The binder covers a patch of strands, loops and a short helical stretch on a Rieske domain-containing protein from Gemmataceae, where exposed hydrophobic side chains lie among charged ones. All structures here are predicted, and every outcome is computed from their interfaces rather than measured.

Target sequence: MNLAISPTRMVSVRVCRVDELPIGLGRAFEIGGQSVAIFRTRSERIFALANRCPHKGGPLADGMLAGESVVCPMHSFRFDPQDGACDQPGICAVTTYPVDVVADEVFVQMPQE

Starting binder, 84 residues: RRRRLARQIEEVLGKLGPEVRASARRALEAGAELLADPLGTPEENRALFAHFWGQFAGYVAEDERTRRDLDRLLEIFFRWAAAQ

Modelled complex:
């Protein structure tokens, strides 16, 4: 039996329907033991970030969208949803997760384990 | 009119502790961007920002005076955004 080490596997997790996401705001979900913030923009883009600001742990789902940046509610730092980069120097990027929408269902790609 | 409201915004910001002031200024700058979003109505945009501001104030206001100053700041900001 071959027990080769496999690379990190991604699993697609069905989270909700698109219409359950408020436009312009975020919503927190527990996915595989992780708190994930999912946002729906006015241009109908959907993106997912770890629900923990890397600065002081503020819940990003309680923030807002300004343009297409996520604004943390604790210090109002802005995070780019594509790569998680912060607009402030010295602040780590927040983890992002790929999102797929299929037939109005939202799927988040999560690492297994 | 707009200049006067901007001075009132700066006056209230000046009453806040330095960290809260910096955070509030960043929030208002993002809020101005949100209020100008043509994909929403002015009413929808104000409601979204007011909701965020409530969350923000809950995280940063350490006392009743700071809470009152933040409430006042939002009120003046909306008047500033509506001016001209």
């Amino acid at each position: 039996m071959n027990l080769a080490i496999s690379p990190t596997r991604m699993v697609s997790v069905r989270v909700c329907r698109v219409d359950e996401l408020p436009i312009g705001l975020g919503r927190a979900f527990e996915i595989g033991g992780q708190s994930v913030a999912i946002f729906r923009t006015r241009s109908e883009r959907i993106f997912a970030l770890a629900n923990r600001c890397p600065h002081k742990g503020g819940p990003l789902a309680d923030g807002m969208l300004a343009g297409e940046s996520v604004v943390c509610p604790m210090h109002s730092f802005r995070f780019d949803p594509q790569d998680g980069a912060c607009d402030q120097p010295g602040i780590c990027a927040v983890t992002t997760y790929p999102v797929d929408v299929v037939a109005d269902e939202v799927f988040v790609q999560m690492p297994q384990e | 009119r707009r200049r006067r409201l901007a001075r009132q915004i700066e006056e209230v910001l000046g009453k806040l502790g330095p960290e809260v002031r910096a955070s509030a200024r960043r929030a208002l700058e993002a809020g101005a961007e949100l209020l100008a979003d043509p994909l929403g109505t002015p009413e929808e945009n104000r409601a979204l920002f007011a909701h965020f501001w409530g969350q923000f104030a809950g995280y940063v206001a350490e006392d009743e005076r700071t809470r009152r100053d933040l409430d006042r700041l939002l009120e003046i900001f909306f008047r500033w955004a509506a001016a001209q």

The binder meets this surface with its second and third helices and the loop between them. Each design mutates the baseline, meaning the best binder so far, and is compared with it.

## Design 1: position 51

Where does H51T land relative to the baseline? Above it in predicted binding. In helix 3 of the binder, both the old histidine and the new threonine touch target Leu25. A compact, branched side chain may sit more comfortably beside that leucine, but the unchanged contact does not explain the gain. H51T is carried forward.

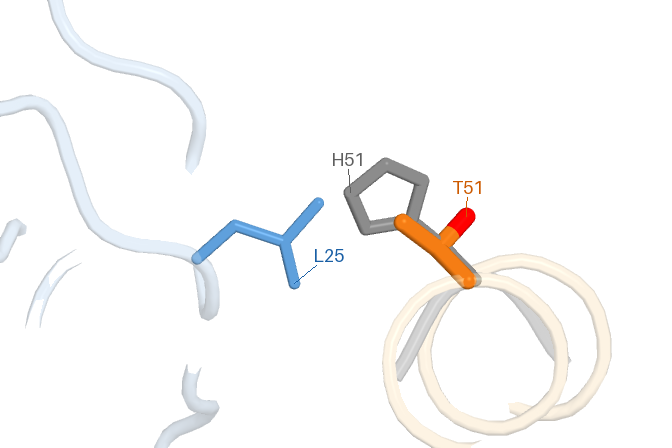
H51T beside target Leu25, with the old side chain gray, the new one orange and target residues blue. Throughout, dashed lines are the polar contacts of just the one model drawn; some don't hold up in repeat predictions, and the text doesn't count them.

## Design 2: position 59

Does Y59D help or hurt? It hurts predicted binding badly. Binder Tyr59, in helix 3, lies against target Pro59, Pro73 and Met74 and hydrogen-bonds to Asp62. Aspartate keeps only Met74. It is probably too short to cover the prolines, and its charge is a poor match for Asp62.

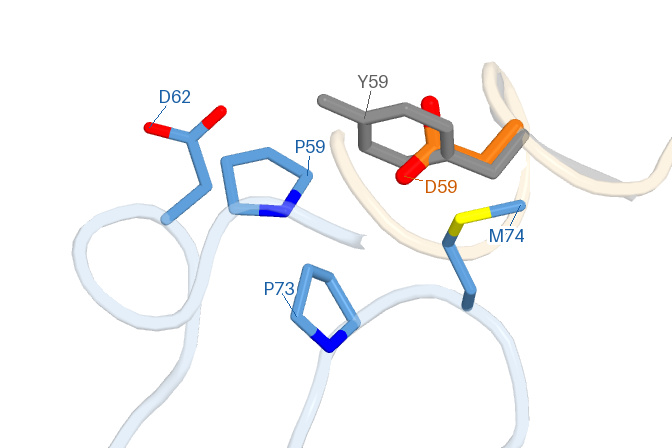
Y59D with target Pro59, Asp62, Pro73 and Met74.

## Design 3: along helix 3

Is binding lower or higher after F52Y, Q55N, F56Y and Y59E? The prediction is far lower. Binder Tyr52 keeps the phenylalanine's contacts with target Gly63, Met64, Val71 and Pro73, adding hydrogen bonds to Ser76 and the Cys72 backbone. Binder Asn55 bonds to the target's Asp62 backbone, and Tyr56 settles against Pro73.

Binder Glu59 still reaches the target's prolines and Met74, but replaces the hydrogen bond to Asp62 with a close like charge. That repulsion is a plausible cause, though no mutation is isolated.

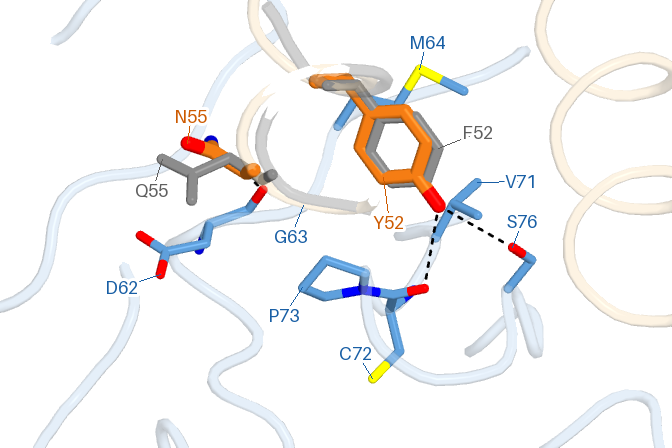
F52Y and Q55N with target Asp62, Gly63, Met64, Val71, Cys72, Pro73 and Ser76.

## Design 4: position 59

Should we expect Y59H to leave binding intact or change it? Predicted binding stays intact. Like tyrosine, histidine offers a flat ring and a hydrogen-bond donor, and it keeps target Pro59, Pro73, Met74 and the bond to Asp62. Binder Val60 also meets Met74. With no clear gain, the baseline keeps Tyr59.

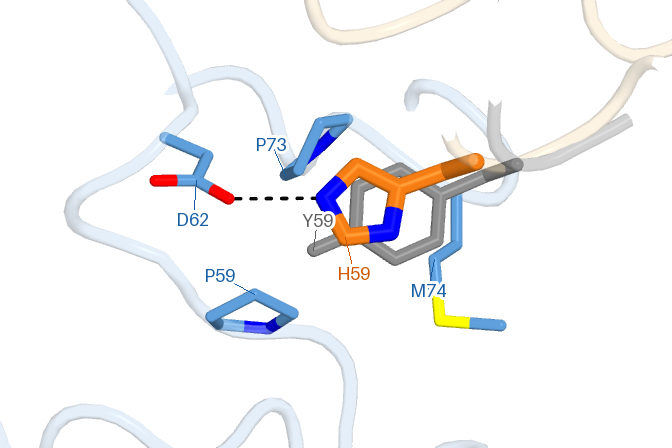
Y59H with target Pro59, Asp62, Pro73 and Met74.

## Design 5: position 49

How does F49H compare with the baseline? It falls far below in predicted binding. Binder Phe49, in helix 3, rests on target Met64, which histidine only grazes. A smaller, more polar ring seems a poor partner for this greasy side chain.

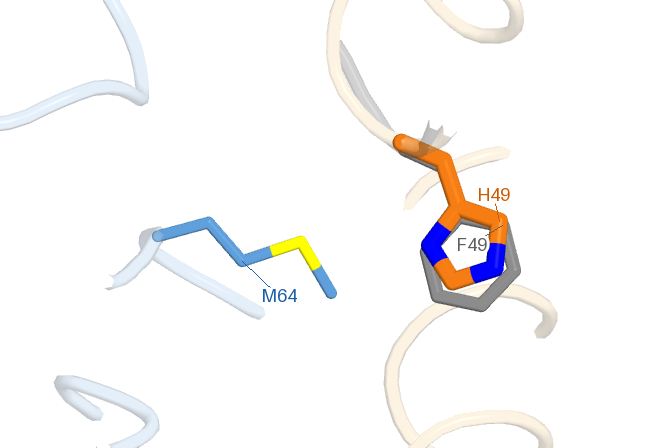
F49H beside target Met64.

## Design 6: position 55

Is Q55R a help or a hindrance? Neither, in the prediction. Glutamine and arginine at this helix 3 position both lie against target Asp62. The new positive charge forms no salt bridge, which may be why it adds nothing. The baseline stands.

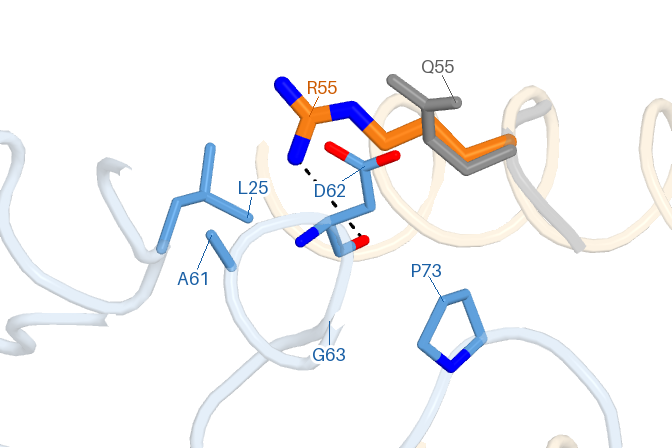
Q55R with target Leu25, Ala61, Asp62, Gly63 and Pro73.

## Design 7: position 23

Does S23A lower or raise binding? Predicted binding is essentially the same. In helix 2, alanine touches target His75 as serine does, and the hydrogen bond to Ser76 survives because it uses the binder's backbone. The hydroxyl looks dispensable, but the baseline keeps it.

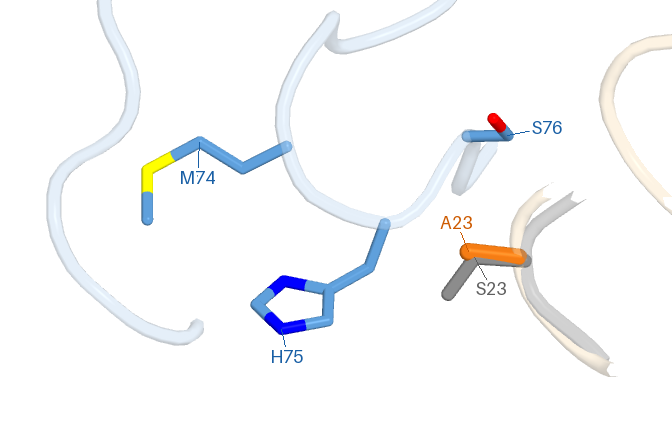
S23A with target Met74, His75 and Ser76.

## Design 8: position 59

Will Y59V preserve binding or alter it? It changes predicted binding much for the worse. Valine holds on to target Met74 but loses Pro59, Pro73 and the bond to Asp62. Since uncharged valine fares as aspartate does, lost reach and hydrogen bonding may be enough to explain both.

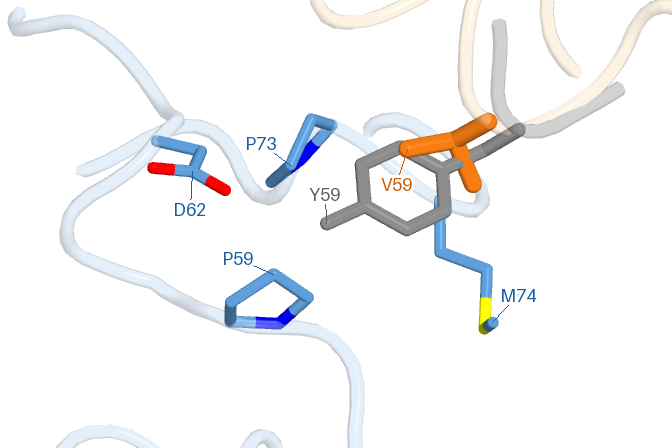
Y59V with target Pro59, Asp62, Pro73 and Met74.

## Design 9: the loop and helix 3

Where do L39I, F49L, A50V and F52H together land? Below the baseline in predicted binding. Binder Ile39 keeps target Arg42 and adds Ser43, Leu49 still meets Met64, and Val50 makes no lasting contact.

Binder His52 retains target Met64, gains Leu25 and bonds to the Gly63 backbone, but gives up Val71 and Pro73. Binder Thr51 also loses Leu25. Thinner hydrophobic cover may outweigh the gains, including a salt bridge from binder Glu44 to Arg42, but the blame cannot be assigned.

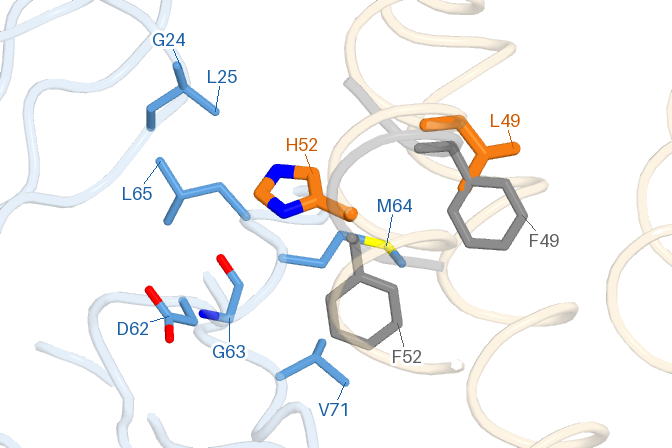
F52H and F49L with target Gly24, Leu25, Asp62, Gly63, Met64, Leu65 and Val71.

## Design 10: positions 1, 23, 34 and 55

Do R1S, S23A, L34V and Q55R help or hurt? Together they help predicted binding. Binder position 1 stays off the target, while Ala23 and Arg55 keep their predecessors' contacts. In helix 2, Leu34 only brushes target Arg42, Met64 and Leu65, whereas Val34 nestles against Met64 and Ala66. Binder Glu44 also gains a salt bridge to target Arg42, and Tyr59 leans on Asp62.

S23A and Q55R are each neutral alone, so a snugger fit at 34 is an attractive but untested explanation. All four mutations enter the baseline.

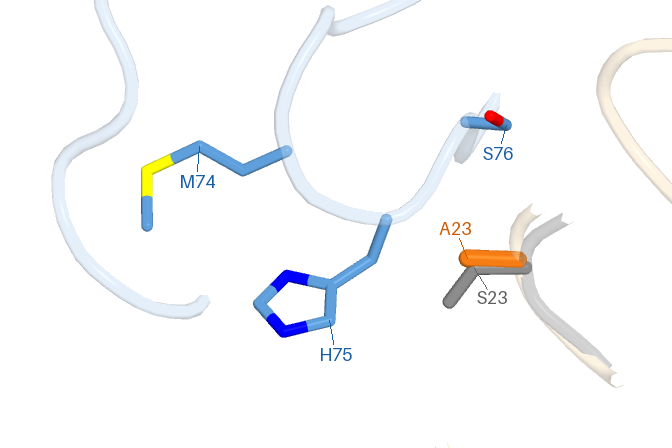
S23A with target Met74, His75 and Ser76.

## Design 11: positions 23, 54, 55 and 59

Is binding weaker or stronger after A23S, G54S, R55Q and Y59H? Neither, as modelled. Restoring binder Ser23 and Gln55 preserves their contacts, and Ser54 makes no steady one. Binder His59 leans less on target Asp62 but keeps the hydrogen bond, both prolines and Met74. This agrees with the earlier single mutations, and the baseline stands.

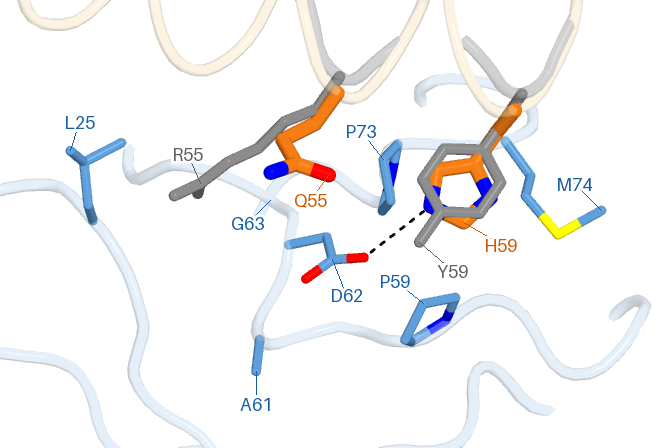
Y59H and R55Q with target Leu25, Pro59, Ala61, Asp62, Gly63, Pro73 and Met74.

## Design 12: positions 23, 33, 48 and 59

Should A23V, E33Q, L48Q and Y59W leave binding intact? They change predicted binding for the worse. Binder Val23 keeps alanine's contacts. In helix 2, Gln33 touches target Ala66 but reduces the salt bridge with Arg78 to a hydrogen bond. In helix 3, Gln48 stays against target Gly24 and Leu25 but trades Met64 for hydrogen bonds to Arg42 and the Gly24 and Leu65 backbones. Binder Trp59 covers the prolines and Met74 but loses Asp62. Any of these losses could contribute.

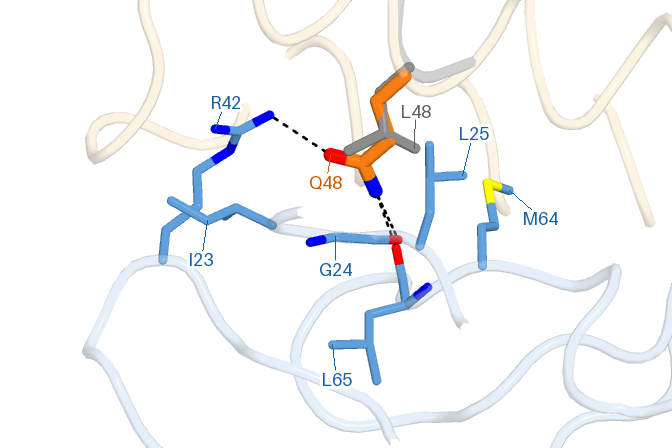
L48Q with target Ile23, Gly24, Leu25, Arg42, Met64 and Leu65.

## Design 13: position 23

Where does A23P stand against the baseline? On par in predicted binding. Proline often disrupts helices, yet here it keeps target His75 and the backbone bond to Ser76. Binder Tyr59 leans less on target Asp62, at no evident cost. The baseline keeps Ala23.

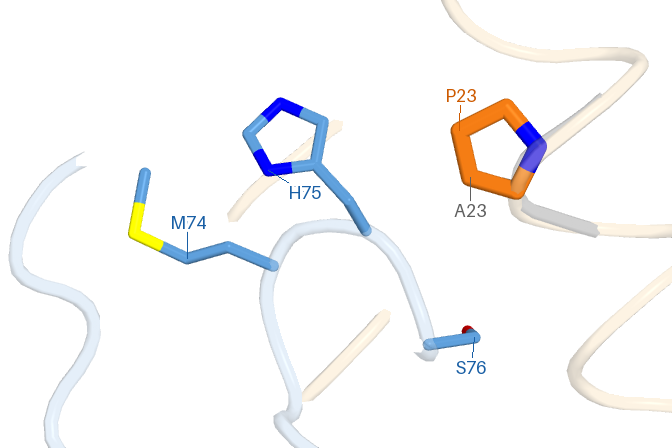
A23P with target Met74, His75 and Ser76.

## Design 14: helix 2 and the loop

Do E19S, R26S, E33Q and G40Q aid or harm binding? They harm it in the prediction. Binder position 19, which meets target His75 in the starting design, now has no steady contact with either side chain. Binder Arg26 lies along target Ser76 and Phe77 and bonds to the His75 backbone, whereas the short serine manages only a bond to the Ser76 backbone.

Binder Gln40 gains target Ile23 and Arg42, but Gln33 loses the Arg78 salt bridge and Glu44 loses its bridge to Arg42. The changes at 26 and 33 are reasonable suspects, though neither is tested alone.

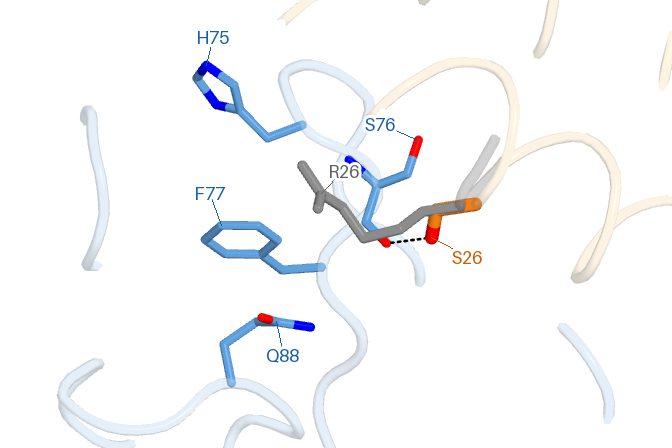
R26S with target His75, Ser76, Phe77 and Gln88.

## Design 15: position 44

Is binding lower or higher after E44T? It is predicted to be about the same, although threonine in helix 3 loses the salt bridge and hardly reaches target Arg42. Binder Asp37 and Asn45 also engage that arginine, perhaps making Glu44 redundant. The baseline is unchanged.

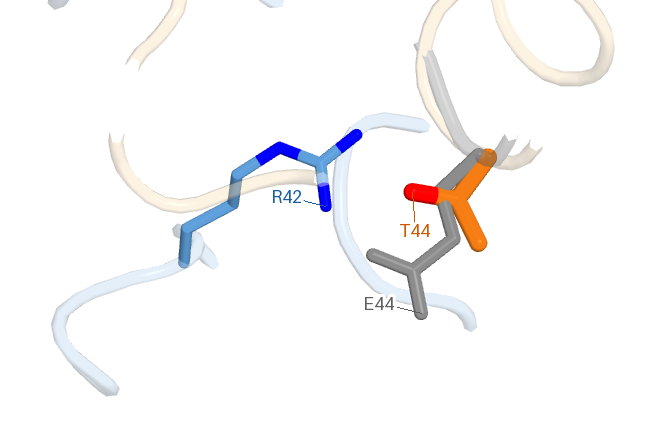
E44T beside target Arg42.

## Design 16: positions 19, 31, 33 and 55

Can we expect binding to hold after E19K, G31S, E33D and R55Q? No, the prediction worsens. Binder Lys19 has no steady contact, and Ser31 loses glycine's faint touch on target Met64. Binder Asp33 keeps the bridge to target Arg78 and adds Ala66, while Gln55 still meets Asp62. These small shifts do not explain the decline.

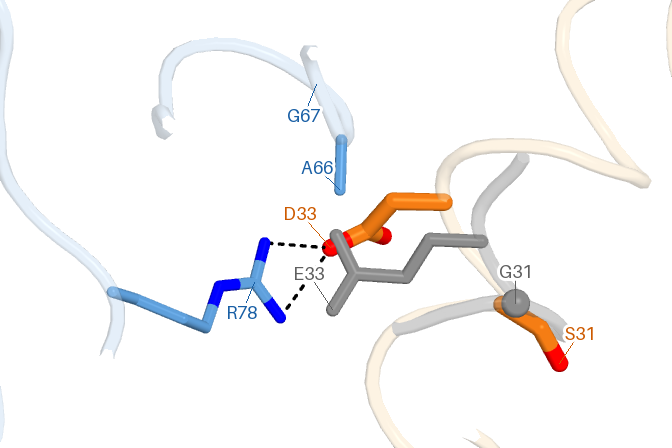
E33D and G31S with target Ala66, Gly67 and Arg78.

## Design 17: position 55

Where does R55Y land? Level with the baseline in predicted binding. Tyrosine lies against target Asp62 just as arginine and glutamine do, suggesting that this contact needs no particular charge. Binder Arg55 stays.

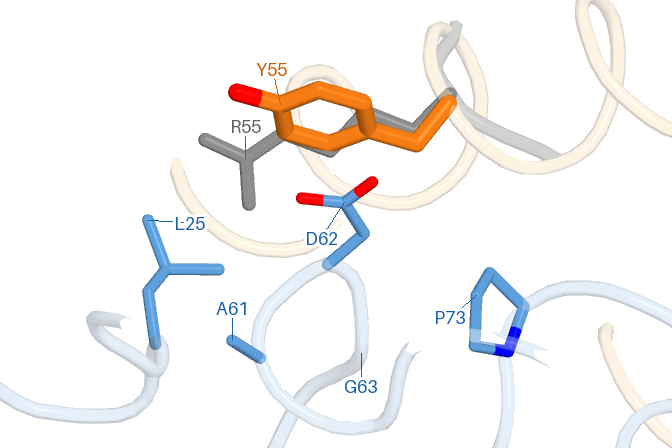
R55Y with target Leu25, Ala61, Asp62, Gly63 and Pro73.

## Design 18: positions 27, 33, 39 and 44

Do A27V, E33D, L39M and E44V help or hurt? They hurt predicted binding severely. In helix 2, binder Val27 still skims target Ser76 but no longer Met64, and Asp33 keeps the Arg78 bridge. Binder Met39 stays against target Arg42, while Val44 loses its bridge there, a loss that E44T tolerates. Valine might crowd position 27, but the contacts do not account for so large a drop.

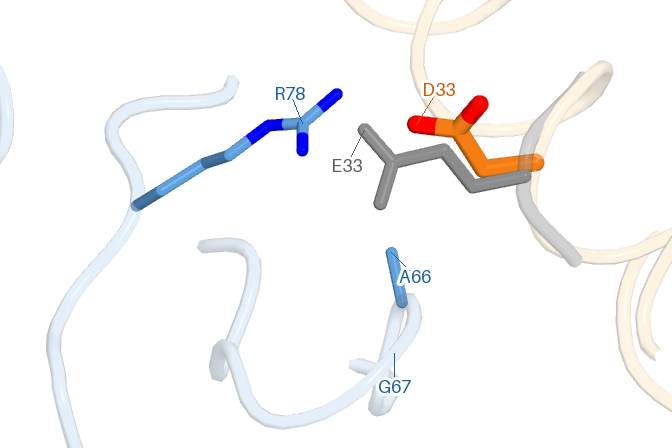
E33D with target Ala66, Gly67 and Arg78.

## What the target wants

The best binder is design 10, which carries R1S, S23A, L34V, H51T and Q55R. Its interface is modelled with confidence, and its predicted binding is far better than the starting design's.

Final binder: SRRRLARQIEEVLGKLGPEVRAAARRALEAGAEVLADPLGTPEENRALFATFWGRFAGYVAEDERTRRDLDRLLEIFFRWAAAQ

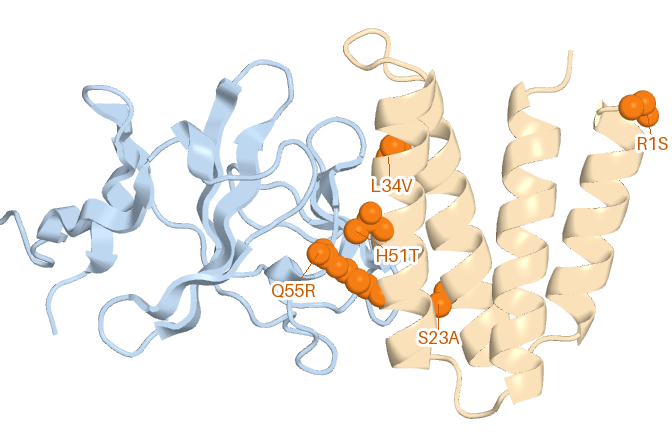
The final complex, with the target pale blue, the binder pale orange and side chains that differ from the start as orange spheres.

The predictions favor hydrophobic cover around target Met64. The clearest case is binder Phe49, with Val34, Leu48 and Phe52 supported only by combined mutations. Binder position 59 does best with a ring that covers target Pro59, Pro73 and Met74 and hydrogen-bonds to Asp62, as tyrosine and histidine do. Beside target Leu25, threonine is preferred to histidine at binder position 51.

More tentatively, the predictions favor keeping binder Arg26 along target His75 to Phe77, and Glu33 opposite Arg78. Every design that changes Glu33 fares worse, though always alongside other mutations. Binder positions 23, 44 and 55 tolerate the single substitutions tried.

The predictions argue against short or acidic side chains at binder position 59, histidine at 49, and trading hydrophobic contact for extra hydrogen bonds.